# Fitting a minibinder to a rhodanese domain

How can a helix grip a surface that offers both greasy side chains and exposed backbone? The first calls for nonpolar packing, the second for hydrogen bonds, and neither should get in the other's way. Our target is a rhodanese domain-containing protein from Undibacterium, and our binder has 72 residues. Every structure and binding outcome here is computed, not measured.

Target: MEHMNQTEQTEQTKQIVSVAEFMRELSSANPPAVIDVRRRPAFEADSLQVVGAVWLDPEQVTNWAPALTQQQNVVVYCIKGHEVGINCASALNEAGIAARYLEGGLEAYKQAGGMLARRAG

Starting binder: NKELEKQIIALLNIMKGSAENAAAIMKSMVEKAKTSKEGQKDLKEFQKNFASSVKNNFKSLEDLIKAWLKSQ

A model of the two together, with the target as the first chain:
């Protein structure tokens, strides 16, 4: 008898992660490294972040991506999971770093009730 | 409460991973900072953002621990 979880195993899951899967991974023993790649104005305008995330300027992705070569599981997120997050995940994978972008970005994560940290004033 | 305990353990694992990731990034940025003023600015900004992230995550951890203690 088998309890099969038919999670996403398509080529899409190599670079994309759903909010539900991401939240499950954050609750695991080995959570992903989480990078906030919102453009600077968006990052500065919203004090909320995913717990454990650190901001890295997406305009500088080619400069900082090599620093992540020792990380085996990276998730990047922007506001809505569009071009910025996709481009950063792609740049990281081209550098040999296993990276995914969060589908729906920070917006979807907030709506799902994900754990957040707030930057003080 | 077992759910609060799970959340505390998860946040601790996240904070550990975040610190390891930040150390690797700063180590790389220090090398660039030796040869460029842009690298020095990037290192200072990253350190500021990481320090803020650490402070905010410890606040979240404090809140979870307080809630867990009240549930005992």
């Amino acid at each position: 008898m088998e309890h099969m979880n038919q999670t996403e195993q398509t080529e899409q899951t190599k670079q994309i992660v759903s909010v539900a899967e991401f939240m499950r991974e954050l609750s695991s023993a080995n959570p992903p490294a989480v990078i906030d790649v919102r453009r600077r104005p968006a990052f500065e305008a919203d004090s909320l972040q995913v717990v454990g995330a650190v901001w890295l300027d997406p305009e500088q992705v080619t400069n900082w991506a090599p620093a992540l070569t020792q990380q085996q599981n990276v998730v990047v997120y922007c506001i809505k999971g569009h071009e910025v997050g996709i481009n950063c995940a792609s740049a990281l994978n081209e550098a040999g770093i296993a990276a995914r972008y969060l589908e729906g970005g920070l917006e979807a994560y907030k709506q799902a009730g994900g754990m957040l940290a707030r930057r003080a004033g | 409460n077992k759910e609060l305990e799970k959340q505390i353990i998860a946040l601790l694992n996240i904070m550990k991973g975040s610190a390891e990731n930040a150390a690797a990034i700063m180590k790389s940025m220090v090398e660039k900072a030796k040869t460029s003023k842009e690298g020095q600015k990037d290192l200072k900004e990253f350190q500021k953002n990481f320090a803020s992230s650490v402070k905010n995550n410890f606040k979240s951890l404090e809140d979870l621990i307080k809630a867990w203690l009240k549930s005992q």

Each design is compared with the reference, the best design so far. Residues belong to the binder unless marked as the target's. Swaps come in pairs, so their individual effects remain inferences.

## The central patch around target V54

Could N21Q+S52A weaken the interaction with the target?

Prediction: Yes, it likely does. In helix 1, the longer Q21 keeps target A33 but trades target Q71 for V54. In helix 2, A52 settles against target R119 and A120. Meanwhile S53 and N57 lose their hydrogen bonds to the target backbone, which may outweigh the added packing.

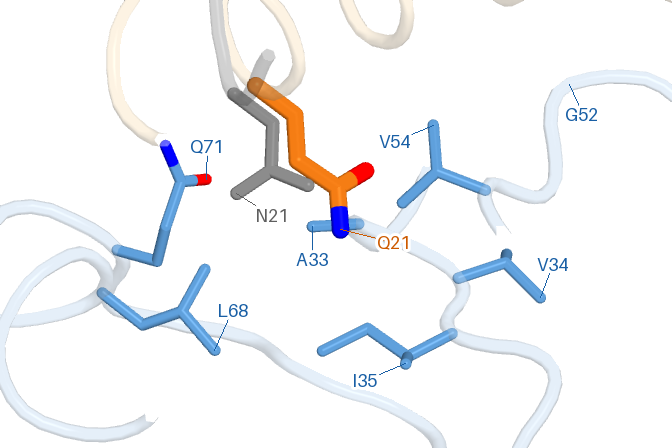
N21Q near target A33, V54 and Q71, with the old side chain gray, the new one orange and target residues blue. Throughout, dashed lines are the polar contacts of just the one model drawn; the text follows the consensus of the predictions, so the two can differ.

Should N13Q+F46E be avoided?

Prediction: Yes, binding drops sharply, and no reliable pose emerges. In the reference, N13 rests on target A29 and P31, and F46 covers target V54 and L56. Putting a charge on that greasy pair is the likelier problem.

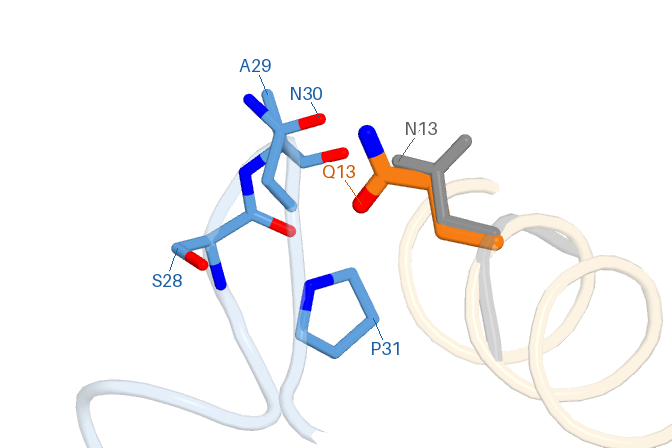
N13Q, overlaid on the earlier design's pose, near target S28, A29 and P31.

Is A24P+N56D affinity-enhancing, affinity-reducing or neutral?

Prediction: Affinity-reducing, with an uncertain pose. A24 only grazes target A67, but proline can disrupt a helix. N56 hydrogen-bonds to the backbone of target R118, and aspartate lacks its amide donor. Either could be responsible.

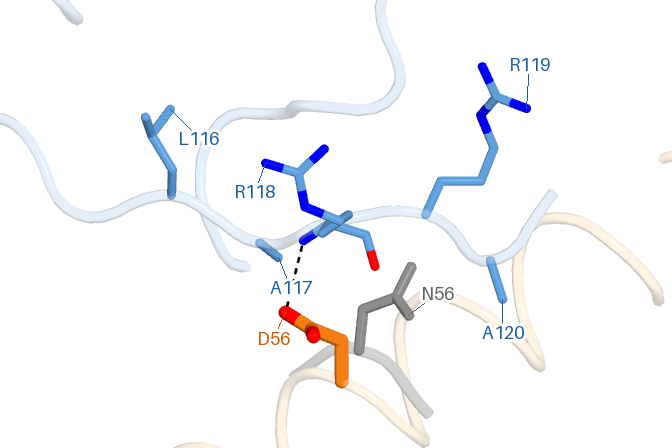
N56D beside target A117, R118 and R119.

Could F46I+S53L weaken the interaction?

Prediction: Yes, severely, leaving no dependable pose. Isoleucine is nonpolar but may not cover target V54 and L56 as a ring does. Leucine cannot make the hydrogen bond from S53 to the backbone of target A53.

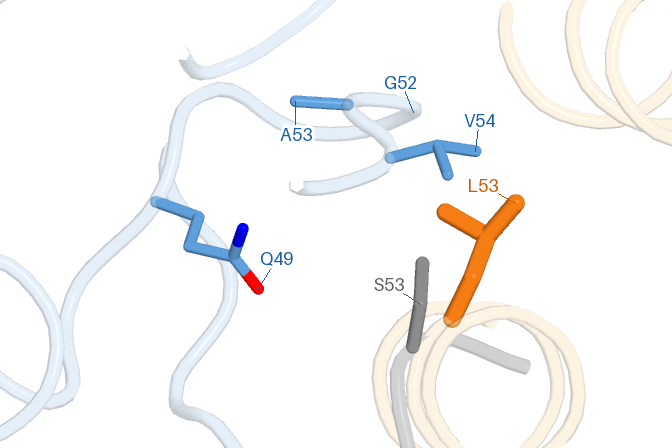
S53L near target Q49, A53 and V54.

## Around the backbone of target G52

Should F46Y+N57H be avoided?

Prediction: Yes, binding falls. Y46 still covers target V54 and L56, and H57 retains N57's hydrogen bond to the backbone of target G52. Helix 1, however, loses packing on target S27 and P31 while N21 gains backbone hydrogen bonds. The larger side chains may shift how the binder sits.

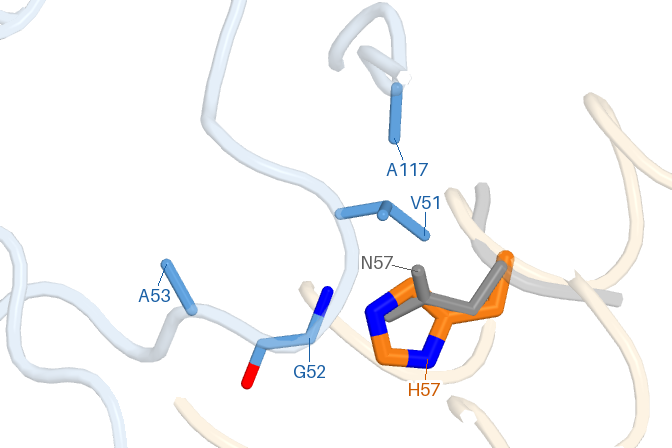
N57H near target V51, G52 and A117.

Does K32Q+N57L raise affinity, lower it or leave it alone?

Prediction: It lowers it greatly, and the pose is unresolved. K32 only brushes target N63 in the reference. Leucine at 57 cannot hydrogen-bond to target G52, which seems the more serious loss.

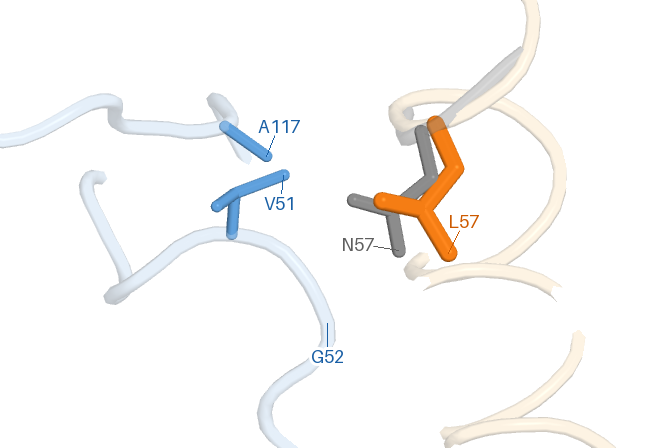
N57L beside target V51, G52 and A117.

Could Q7M+F50I weaken the interaction?

Prediction: Yes, it probably does. M7 lies against target M115 as Q7 does, and I50 takes over from F50 on target V54. The contacts do not explain the decline.

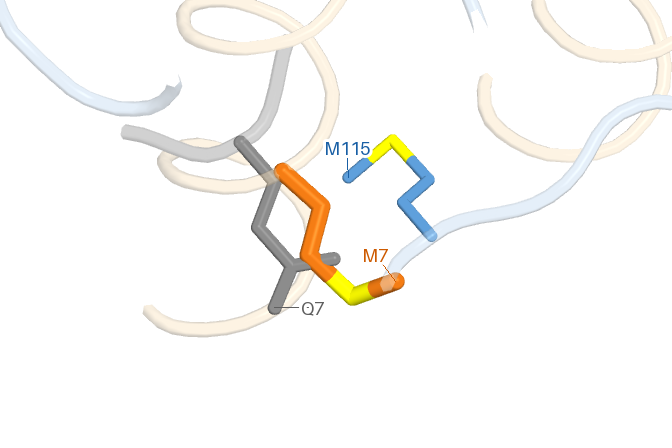
Q7M beside target M115.

Should we avoid S18K+S53M?

Prediction: Yes, binding falls steeply, with no trustworthy pose. S18 nestles against target G52 and hydrogen-bonds to its backbone, probably leaving little room for lysine. Methionine also removes the hydroxyl that S53 offers target A53.

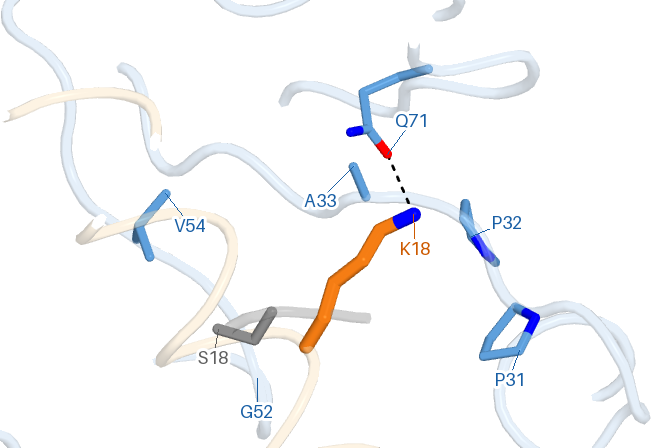
S18K near target P31, A33, G52 and V54.

How would you classify N57E+S60Q: enhancing, reducing or neutral?

Prediction: Strongly affinity-enhancing. E57 keeps the hydrogen bond to target G52 and adds packing on target V51. Where S60 merely skims the surface, Q60 hydrogen-bonds to the backbone of target L116. S52 also gains a bond to target A120, though S53 loses its own and Q7 and L11 shed contacts. Longer polar side chains seem to suit the distance to the target backbone. This becomes the reference.

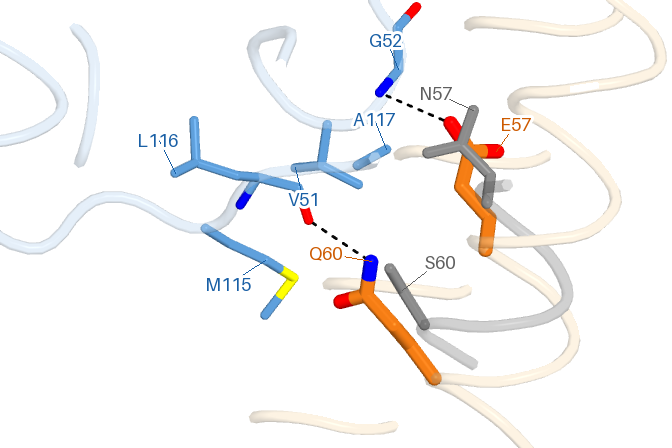
N57E+S60Q near target V51, G52, L116 and A117.

## Helix 2 and the rim of the site

Could F50Y+S53V weaken the interaction?

Prediction: Unlikely; it should strengthen it. Y50 keeps an aromatic ring on target V54. S53 makes only glancing contacts in this reference, whereas V53 packs against target Q49 and R119, and E57 now reaches target A117. Compact valine plausibly fills a small gap. Both swaps carry forward.

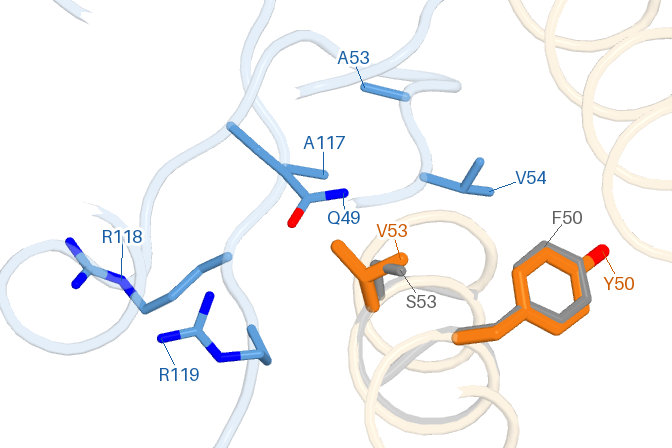
F50Y+S53V near target Q49, V54 and R119.

Should K32S+N49V be avoided?

Prediction: Yes, binding drops a long way. K32 now hydrogen-bonds to the backbone of target N63, and the short serine has no lasting contact. V49 leaves N49's partners, target F43 and R119, for target W55. V53 and E57 lose packing too, suggesting that the disturbance spreads along helix 2.

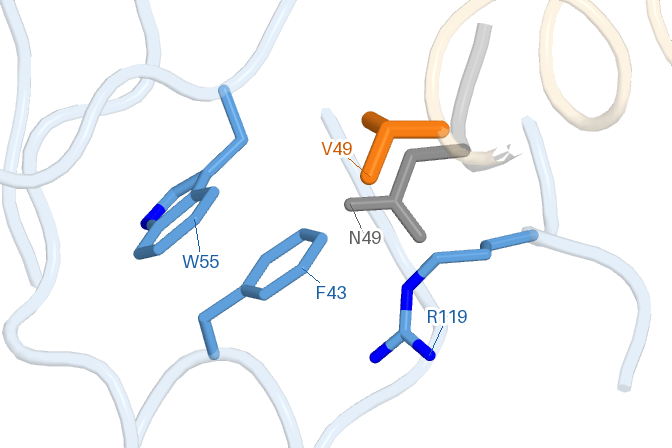
N49V near target F43, W55 and R119.

Is G17Q+E38K enhancing, reducing or neutral for affinity?

Prediction: Affinity-enhancing. Neither original residue holds a steady contact. Q17 lies across target P31 and A33 and hydrogen-bonds to target Q71, probably using space that glycine leaves empty. K38 only grazes target Q60 and N63, while K32 gains another hydrogen bond to target N63. This is the new reference.

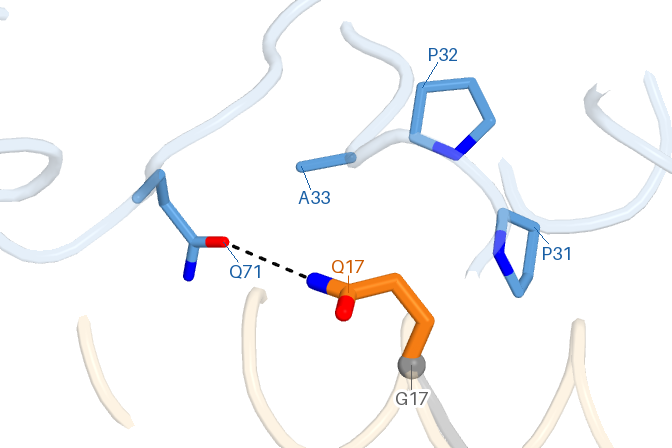
G17Q near target P31, A33 and Q71.

Could S52D+V53Q weaken the interaction?

Prediction: Yes, by a wide margin. D52 touches target R119 and A120 but loses serine's hydrogen bond to the latter's backbone. Q53 brushes several residues without valine's snug fit on target Q49 and R119, and E57 slips off target A117. Larger side chains may fit poorly here.

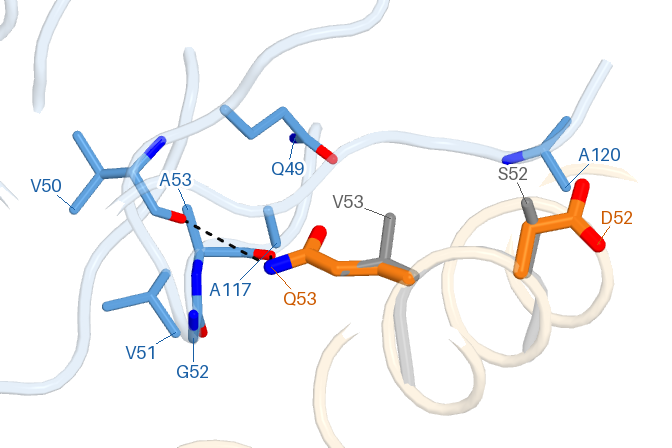
S52D+V53Q near target Q49, A53, A117 and A120.

Should F46H+Q60V be avoided?

Prediction: Yes, binding suffers badly. H46 gains a hydrogen bond to the backbone of target W55 and keeps target L56, but both it and Y50 lose target V54. V60 gives up the bond to target L116 and has no steady partner. One new polar contact apparently cannot repay these losses.

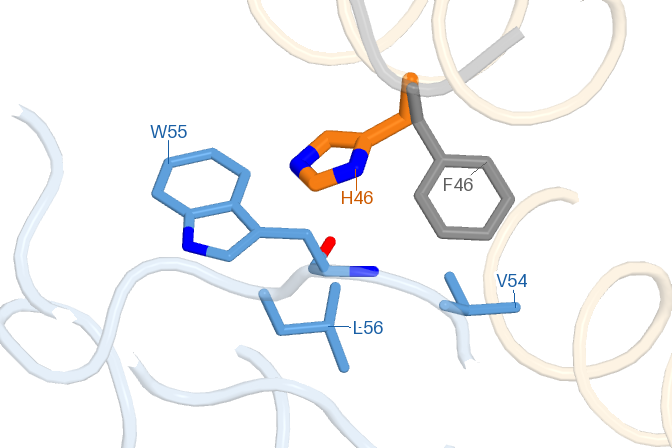
F46H beside target V54, W55 and L56.

## Along helix 1 and across to helix 2

Where does I25L+Q60K fall: enhancing, reducing or neutral?

Prediction: Neutral. L25 covers target L56 and L68 as isoleucine does, and K60 preserves the hydrogen bond to target L116. Although S28 loses target A67, both replacements seem able to do the old jobs. The reference stays.

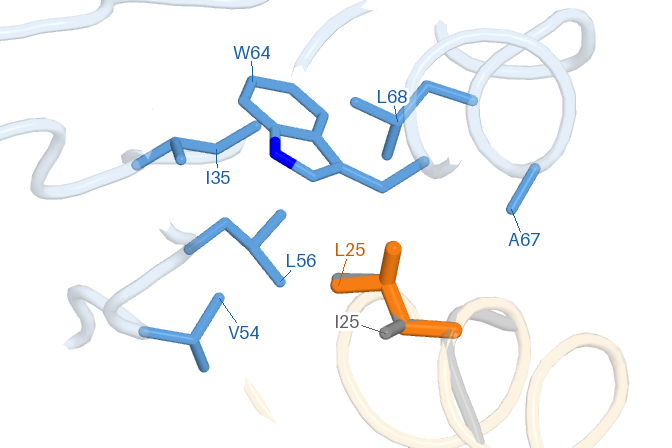
I25L among target L56, W64, A67 and L68.

Could S28A+E57Q weaken the interaction?

Prediction: Yes, very substantially. A28 still rests on target A67. Q57, however, loses glutamate's hydrogen bond to target G52 and its packing on target V51 and A117, while K32, N49 and V53 each lose a contact. Position 57 is the stronger suspect, perhaps because a carboxylate accepts a backbone hydrogen bond better than an amide.

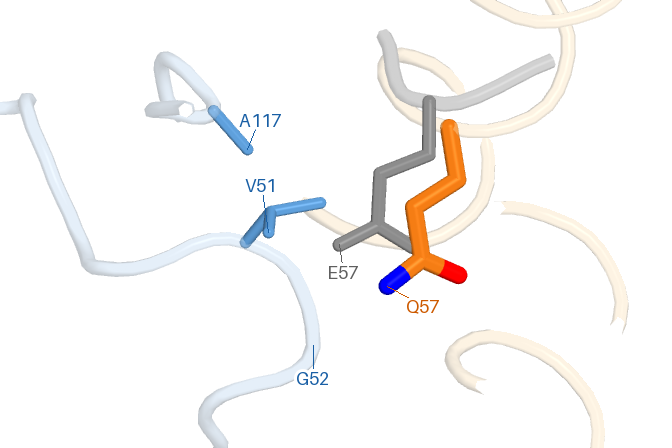
E57Q near target V51, G52 and A117.

Should N13H+D42S be avoided?

Prediction: Not necessarily; it is neutral. H13 keeps N13's packing on target A29 and P31 and adds a hydrogen bond to the backbone of target S28. S42 loses D42's faint touch on target N63. The extra bond brings no evident gain, so the reference stays.

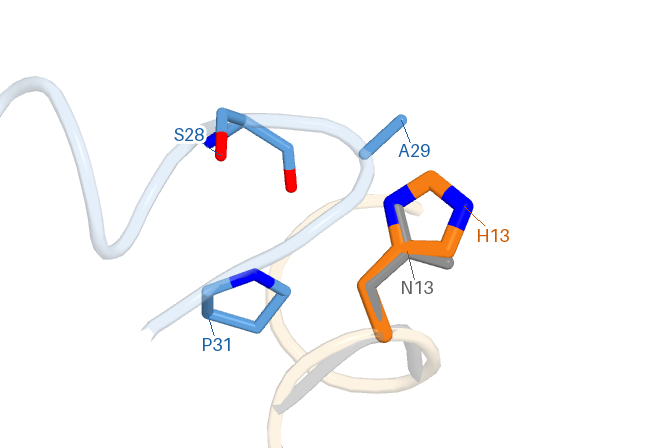
N13H beside target S28, A29 and P31.

## What this target wants from a binder

The best design combines N57E+S60Q, F50Y+S53V and G17Q+E38K. It is predicted to bind far better than the start, with a confidently modelled interface.

Final binder: NKELEKQIIALLNIMKQSAENAAAIMKSMVEKAKTSKKGQKDLKEFQKNYASVVKNEFKQLEDLIKAWLKSQ

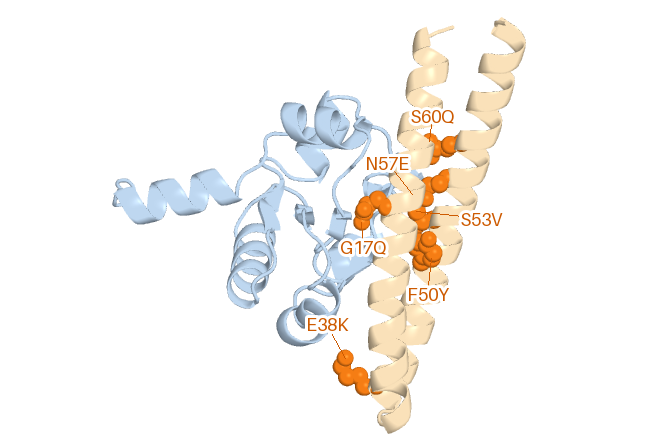
The final complex, with the target pale blue, the binder pale orange and side chains that differ from the start as orange spheres.

The predictions favor a nonpolar core: phenylalanine at 46 and an aromatic ring at 50 over target V54, isoleucine or leucine at 25 on target L56 and L68, and I14 against target L26, P31 and V51. Compact valine suits position 53.

Around that core, they favor polar side chains of the right length to meet the target backbone. S18 and E57 bond to target G52, K32 to target N63, S52 to target A120, N56 to target R118, and glutamine or lysine at 60 to target L116. Q17 adds packing and a hydrogen bond, N49 rests on target F43 and R119, and E45 forms a salt bridge with target R40.

Remembering that every swap has a partner, the predictions argue against replacing F46, enlarging S18, putting leucine, methionine or glutamine at 53, and exchanging E57 even for glutamine. They also discourage short side chains at 32 and 60, where reach appears to matter.